# Reading an antibody interface on a bacterial transcriptional regulator

The target was a transcriptional regulator from Bacteroidota, possibly one domain of it: MEKDTTIAEEVLCKSRILAIKDTSDILCGKWKIFILGTLLVTGKMRFMELLHTIDGIGKKMLSKELHDLELNGLIHRTEIKTKPITVEYQLSKQGKTLSKLIEEMITWGSQYRKDLLNLHEKKMNTEI

The starting binder was an antibody Fv: VH: EVQLVESGGGLVQPGGSLRLSCAASGFTVSDYTIHWVRQAPGKGLEWVASIYPKIDEEYYADSVKGRFTISADTSKNTAYLQMNSLRAEDTAVYYCARDESQFKLPYWGQGTLVTVSS VL: DIQMTQSPSSLSASVGDRVTITCRASQSILTLVAWYQQKPGKAPKLLIYSASTLQSGVPSRFSGSRSGTDFTLTISSLQPEDFATYYCQQQYLDYITFGQGTKVEIK

The two are predicted to dock like this:
């Protein structure tokens, strides 16, 4: 009884950790969350607009990351009949289900940066 | 040159139906999201529905869900708003608008008036 | 549903005045706010998008800003052609909500 309960608790804990790993495998890398967050904030964007908005990413890397996100069903790539043809990217309906996760990351990251700046400011003030 | 022309407005009794058209020129209607936005006399703007034909996505305001249907016909380069079970509060000027890639609506038609009255 | 609470509902101002109009979103919508001007019998005209980006062809006296869920449209020096009704608009996750509007009238 007690041993079976402990085994069930361990299985549930491992199941929750595996869910984190599954999420990480889909969103892993330096750029995927950054691209998704950018599209959440800006909406439909052309490749060159994304390239200029996402500081430090190269063309090859952006192209690869967008392809991976499309294959995972998180973004749409559409061709617009302009001259020359325009390619636009936007979150899919599935990609939009990440909005709450991305907003929590923004909140946490903003607070973390603020906390680091406050620690630096305190350190400067105490070294008088 | 991008243009949008609404048509099909008129007087209709409560419970009736009406179909609005948004004829597009200067662009292919399936390549963009088309929005319907209405404005009751002396009132503010209210979004009604949106369609992006290329990815088969449609969205409706809660006030019109189940009564209104947005669609597009690429061969006629036209979007439609089918309005059923019309109510007095649906009385408004109906605009169609085209979005752009950055959550903005720079292109609007001149509107068509729908009056729902006994 | 995301609510956009716009204030004031109307204001009176003179040519040359600085005018400020505010919208508050009921939840986080990041920077996804646009501002429109509408004159009687006309379709709305886009002024500002992404909270602070000026639309091409719009005079530089128009500006937009954001503080959290509070968004502000400012006209730095009101001109005769600026007497109109102004609307904020959000488009978070493809759902659109407008504020109720602010009528700017001649004092």
């Amino acid at each position: 009884m007690e041993k079976d309960t402990t085994i069930a608790e361990e299985v549930l804990c491992k199941s929750r950790i595996l869910a984190i790993k599954d999420t990480s495998d889909i969103l892993c890398g330096k750029w995927k969350i950054f691209i998704l967050g950018t599209l959440l904030v800006t909406g439909k964007m052309r490749f060159m607009e994304l390239l200029h908005t996402i500081d430090g990413i190269g063309k090859k890397m952006l192209s690869k990351e967008l392809h991976d996100l499309e294959l995972n069903g998180l973004i749409h790539r559409t061709e617009i009949k302009t001259k020359p043809i325009t390619v636009e990217y936007q979150l899919s309906k599935q990609g939009k289900t990440l909005s709450k996760l991305i907003e929590e990351m923004i909140t946490w990251g903003s607070q973390y940066r603020k906390d680091l700046l406050n620690l630096h400011e305190k350190k400067m003030n105490t070294e008088i | 040159e991008v243009q949008l022309v609404e048509s099909g407005g008129g007087l209709v009794q409560p419970g009736g139906s009406l179909r609005l058209s948004c004829a597009a020129s200067g662009f292919t209607v399936s390549d963009y999201t088309i929005h319907w936005v209405r404005q009751a006399p002396g009132k503010g703007l209210e979004w009604v529905a949106s369609i992006y034909p290329k990815i088969d996505e449609e969205y409706y305001a809660d006030s019109v869900k189940g009564r209104f249907t947005i669609s597009a016909d690429t061969s006629k380069n036209t979007a439609y708003l089918q309005m059923n079970s019309l109510r007095a509060e649906d009385t408004a000027v109906y605009y169609c608008a085209r979005d752009e890639s950055q959550f903005k609506l720079p292109y609007w038609g001149q509107g068509t008036l729908v009056t729902v009255s006994s | 549903d995301i609510q956009m609470t716009q204030s004031p509902s109307s204001l009176s101002a003179s040519v040359g005045d600085r005018v400020t109009i505010t919208c508050r979103a009921s939840q986080s919508i990041l920077t996804l706010v646009a501002w429109y001007q509408q004159k009687p019998g006309k379709a709305p005209k886009l002024l500002i998008y992404s909270a602070s980006t000026l639309q091409s062809g719009v005079p530089s006296r128009f500006s937009g800003s954001r503080s959290g869920t509070d968004f502000t449209l400012t006209i730095s020096s009101l001109q005769p052609e600026d007497f109109a009704t102004y609307y904020c608009q959000q488009q978070y996750l493809d759902y659109i909500t407008f504020g109720q509007g602010t009528k700017v009238e001649i004092k």

## The site

The site joined a helical surface (L40, V41, T42, K93, K96, S99, E103), a loop (G43 to R46) with E49 nearby, and a strand region (H76 to I80, Q90). At the start, heavy CDR-H1 and CDR-H2 lay mainly against the strands, CDR-H3 met the loop, and the light chain covered the helices.

Binder residues are always marked heavy or light and are numbered sequentially along each chain; unmarked residues are the target's. All structures and binding changes here were computed, not measured, and reflect how a model rated each variant's interface. Each design was built on the running best and compared with it.

## The strand edge and the helical face

Design 1 made heavy D31K. The aspartate had rested against I80 and hydrogen-bonded to the backbone of K81. Predicted binding was sharply reduced, and the model could no longer place the antibody reliably. Reversing the charge beside a target lysine may have introduced repulsion.

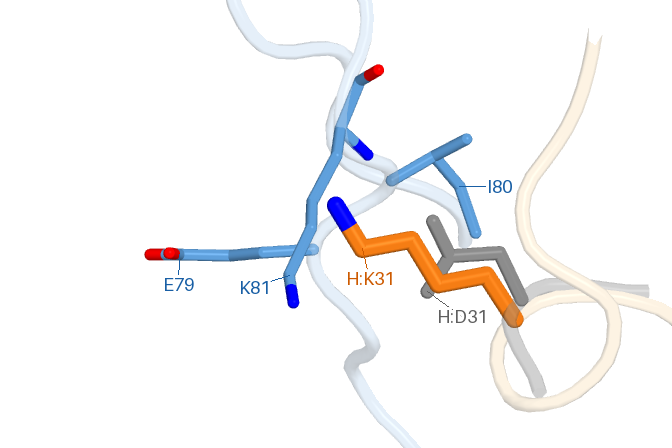
Heavy D31K, laid onto the earlier pose near E79, I80 and K81, with the old side chain gray, the new one orange and the target blue. Throughout, dashed lines are the polar contacts of just the one model drawn; some don't hold up in repeat predictions, and the text doesn't count them.

Design 2 tried light L93T, replacing a leucine that lay against K96 and S99. It came out far behind in the prediction, with no trustworthy binding mode. Threonine is shorter and more polar, and probably could not cover the aliphatic stem of K96 as leucine had.

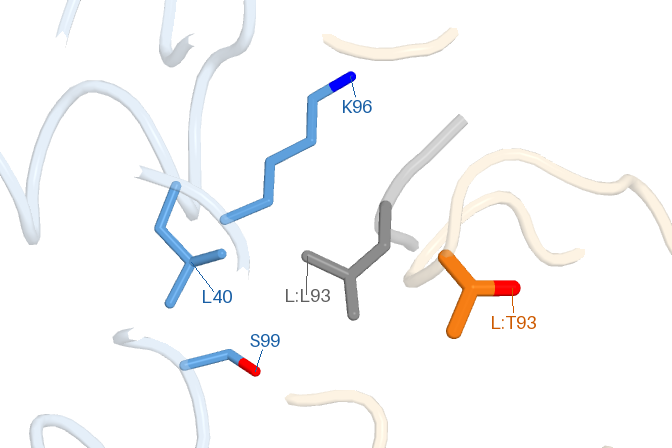
Light L93T beside target L40, K96 and S99.

Design 3 introduced light A51D at a CDR-L2 position with no persistent target contact. Predicted binding was improved, and this became the running best. The aspartate also stayed clear of the target. Elsewhere, heavy Q102 gained a main-chain hydrogen bond with K44 and light L32 reached T42, while light L30 lost its packing on L40 and light Y92 its packing on E103. Any benefit was presumably indirect.

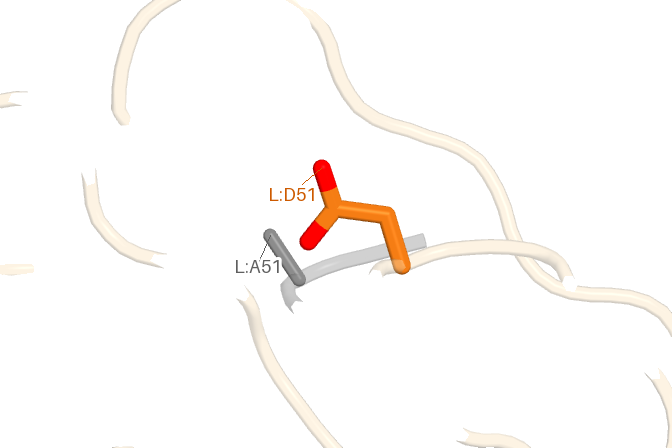
Light A51D, with no target residue near enough to draw.

Design 4 combined heavy D31P + light Y92W + light D94S. Heavy D31 had contacted I80 and K81, light Y92 had touched L40 and hydrogen-bonded to E103, and light D94 had formed a salt bridge with K96. The combination was predicted to weaken binding greatly and left the docking uncertain. It removed polar groups from both ends of the interface, so no single mutation could be blamed.

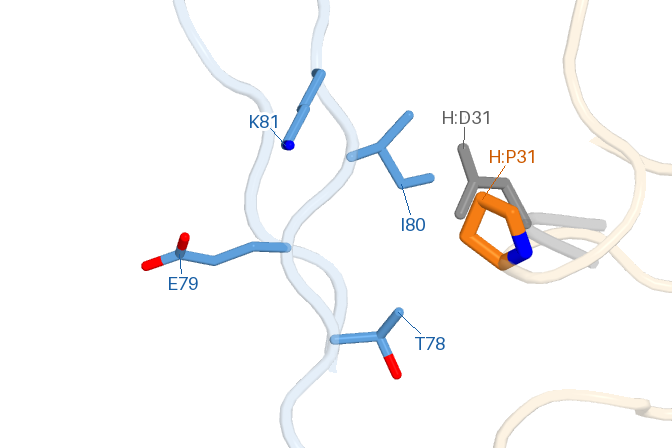
Heavy D31P beside target T78, E79, I80 and K81.

Design 5 made light L93F, again replacing the leucine against K96 and S99. It was expected to be a weaker binder. The phenylalanine kept those contacts and reached L40, but light Y92 lost its hold on L40. The ring may have crowded its neighbor. Together with the threonine result, this suggested a space suited to a medium-sized aliphatic side chain.

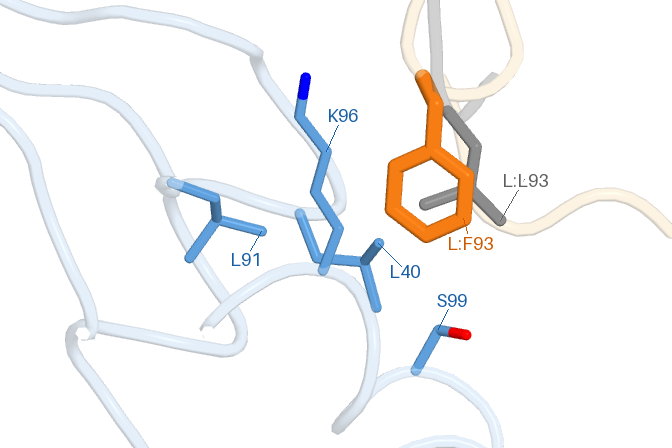
Light L93F among target L40, L91, K96 and S99.

## The K44 loop and its flanks

Design 6 paired heavy Y59Q + heavy S101F. The tyrosine had hydrogen-bonded to K96, and the serine had only grazed K44, M45, E49 and E88. The pair came out behind in the prediction. Heavy Q59 made no lasting contact, while heavy F101 lay against K44, R46 and E49. Heavy Q102 gave up its hydrogen bonds to K44 and E49 for a backbone bond with T42, and light Y92 left L40. The added packing apparently did not repay these losses.

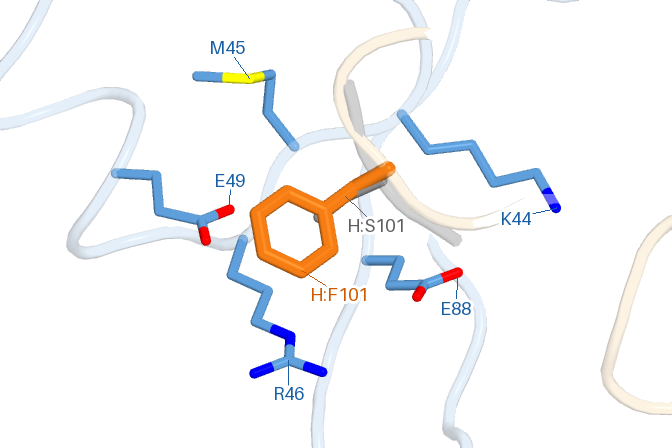
Heavy S101F near target K44, M45, R46, E49 and E88.

Design 7 carried heavy Y32W + light Y92Q. The heavy tyrosine had leaned on I80, and the light one had bridged L40 and E103. Predicted binding fell steeply, and no dependable complex emerged. Tryptophan may have been too bulky, or glutamine may have lacked the ring needed to cover L40; the design could not separate these possibilities.

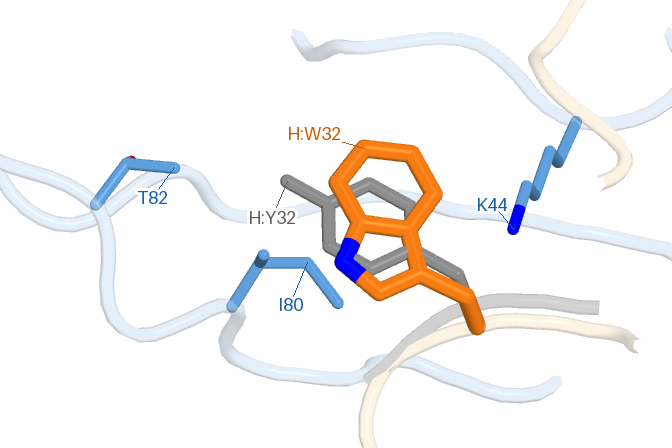
Heavy Y32W near target K44, I80 and T82.

Design 8 made heavy S101G + light L32F. The serine had brushed the loop, and the leucine had sat against V41 and T42. Predicted binding was reduced. Light F32 kept both contacts and heavy G101 just reached K44, but the backbone bond between heavy Q102 and K44 disappeared. Either a looser CDR-H3 or a bulkier neighbor could have disturbed it.

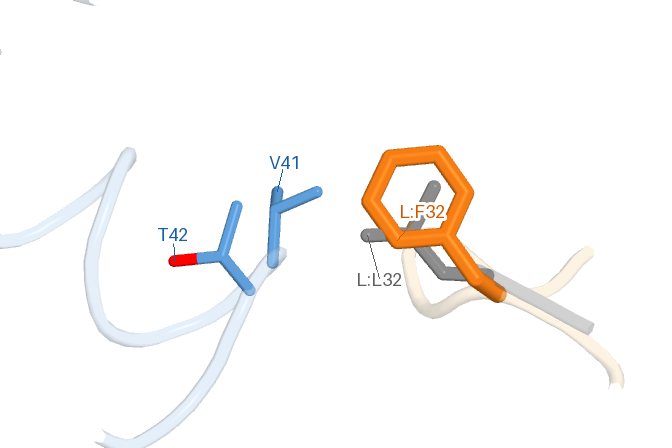
Light L32F against target V41 and T42.

Design 9 tried heavy F103I + light L32M, whose original residues had covered T42 and G43, and V41 and T42, respectively. It was predicted to strengthen binding and became the running best. Both new side chains kept the old contacts, light M32 added a main-chain hydrogen bond with V41, and heavy D99 regained its starting salt bridge with K44. A smaller residue paired with a more flexible one may have let the backbones settle closer.

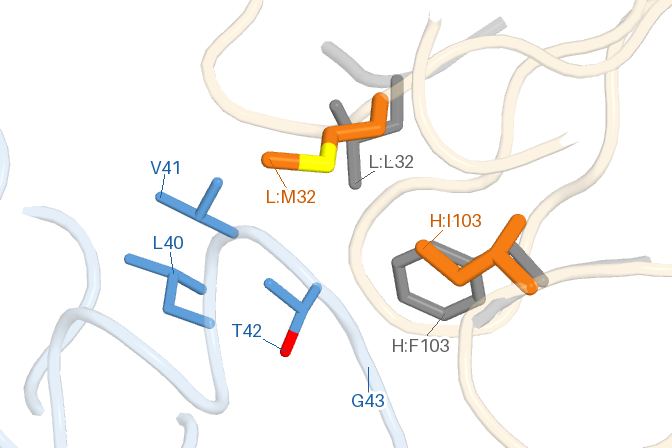
Heavy F103I and light L32M beside target L40, V41, T42 and G43.

Design 10 combined heavy Y32E + light D94S, altering the ring on I80 and the salt bridge to K96. This variant was expected to bind more weakly. Heavy E32 only skimmed K44 and I80, and light S94 made a neutral hydrogen bond to K96. Heavy E57 gained a bond to H76, while heavy D31 lost its bond to K81. Poorer cover of I80 and the missing charge pair were both plausible causes.

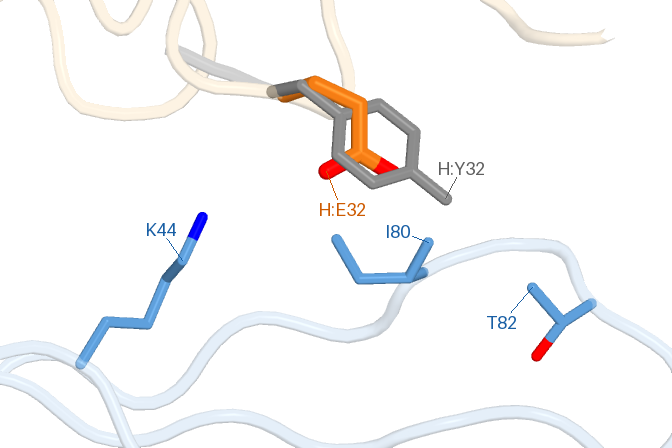
Heavy Y32E near target K44, I80 and T82.

Design 11 introduced heavy P53L + heavy Q102G + heavy I103G. The proline had made no regular contact, and the isoleucine had covered T42 and G43. The glutamine had bonded to the K44 backbone, touched M45 and E49, and hydrogen-bonded to E49. The design came out ahead in the prediction and became the running best.

Heavy L53 stayed off the target, heavy G102 kept the K44 backbone bond, and heavy G103 added one with T42. Heavy T33 and heavy Y52 now engaged K44, and heavy E100 formed a salt bridge with R46. The contacts of heavy D31 with K81, light L30 with E103 and light M32 with T42 were lost. Removing side chains probably helped CDR-H3 pair with the target's main chain, although no mutation was tested alone.

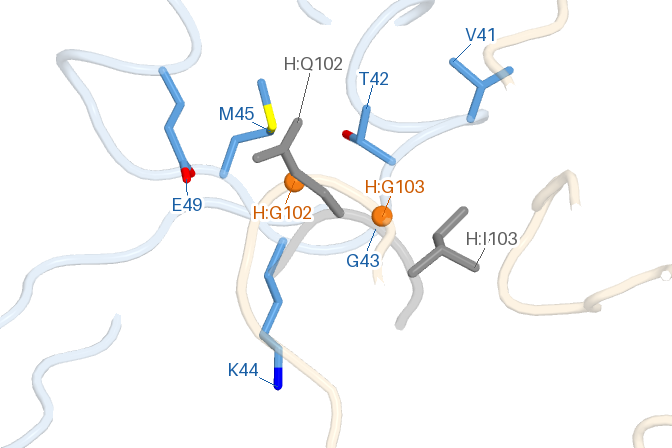
Heavy Q102G and heavy I103G along target V41 to M45, with E49.

## The strands, the helices and the CDR-H3 tip

Design 12 made heavy I55A + light Y92P. The isoleucine had rested on H76 and Q90, and the tyrosine had covered L40 and V41 while bonding to E103. Predicted binding was greatly reduced, with no convincing placement of the antibody. Both mutations removed packing surface, and proline could also have distorted CDR-L3.

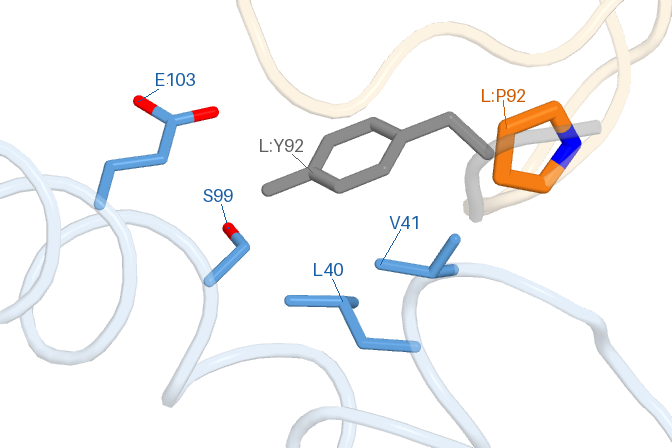
Light Y92P near target L40, V41, S99 and E103.

Design 13 paired heavy Y52N + heavy G102M. The tyrosine had lain against K44 and Q90, and the glycine had offered only its backbone bond to K44. Expected to be a stronger binder, it became the running best. Heavy N52 hydrogen-bonded to Q90, and heavy M102 kept the backbone bond while packing against M45 and E49. Heavy S101 lost contact with M45 and R46, and light M32 with T53. The refilled space, the new polar bond or both may have helped.

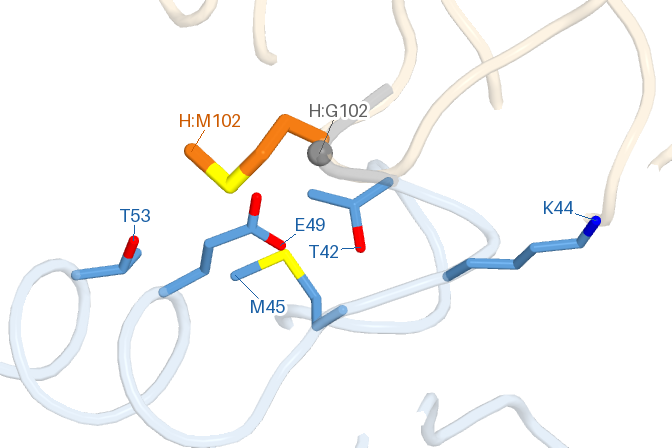
Heavy G102M near target T42, K44, M45, E49 and T53.

Design 14 tested heavy M102T alone, replacing the methionine that bonded to the K44 backbone and lay on M45 and E49. It fell far behind in the prediction, and its binding mode was unresolved. Lost packing alone was an unlikely explanation, because glycine had been tolerated here, as had glutamine. Threonine branches next to the backbone, which may have obstructed the close approach to K44.

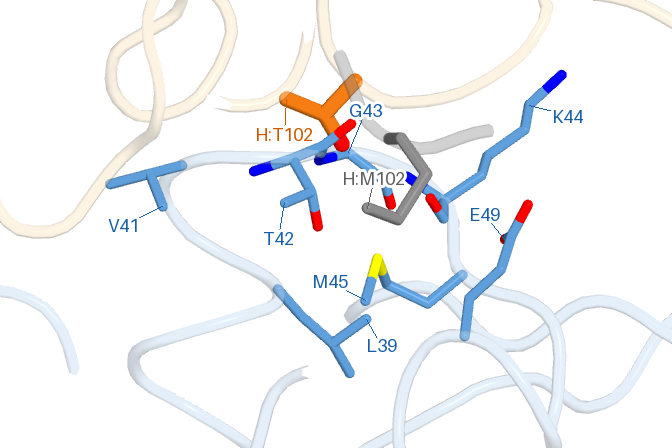
Heavy M102T, laid onto the earlier pose near target L39, V41 to M45 and E49.

Design 15 made heavy D31E + heavy K54R. The aspartate had touched I80, and the lysine had hydrogen-bonded to the E79 backbone. These charge-preserving mutations were predicted to weaken binding. Both contacts survived, and heavy E31 even restored the bond to K81, so the contacts did not explain the result.

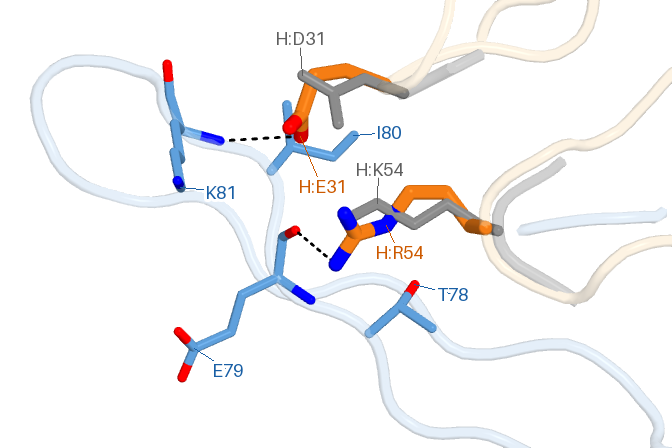
Heavy D31E and heavy K54R beside target T78, E79, I80 and K81.

## The whole interface

Design 13 was the overall best, with a confidently modelled interface and predicted binding far better than the start. It carried heavy Y52N + P53L + Q102M + F103G and light L32M + A51D.

Its sequence was: VH: EVQLVESGGGLVQPGGSLRLSCAASGFTVSDYTIHWVRQAPGKGLEWVASINLKIDEEYYADSVKGRFTISADTSKNTAYLQMNSLRAEDTAVYYCARDESMGKLPYWGQGTLVTVSS VL: DIQMTQSPSSLSASVGDRVTITCRASQSILTMVAWYQQKPGKAPKLLIYSDSTLQSGVPSRFSGSRSGTDFTLTISSLQPEDFATYYCQQQYLDYITFGQGTKVEIK

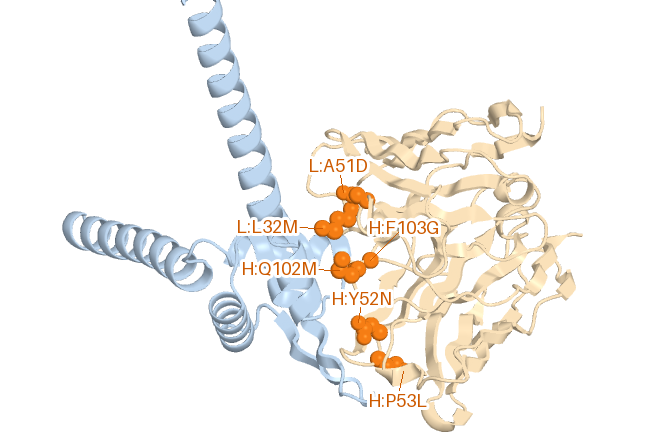
The final complex, with the target pale blue, the binder pale orange and side chains that differ from the start as orange spheres.

At the center, the predictions favored main-chain pairing of CDR-H3 with T42 and K44. That went with glycine at heavy 103, a long unbranched side chain at heavy 102 over M45 and E49, serine at heavy 101, and heavy T33 and heavy D99 holding K44.

On the helices, they favored flexible methionine at light 32 against V41, tyrosine at light 92 spanning L40 and E103, and leucine at light 93. Acidic heavy E57 and light D94, with heavy Y59, surrounded K96. On the strands, the favored design kept heavy D31 and heavy Y32 on I80, heavy K54 on the E79 backbone and heavy I55 on H76, with polar heavy N52 bonding to Q90. Light D51 was favored without touching the target.

The clearest things to avoid, each predicted from a single mutation, were lysine at heavy 31, threonine at heavy 102, and threonine or phenylalanine at light 93. Replacing light Y92 or heavy Y32, or adding rings at heavy 101 or light 32, also accompanied weaker predicted binding, but only alongside other mutations.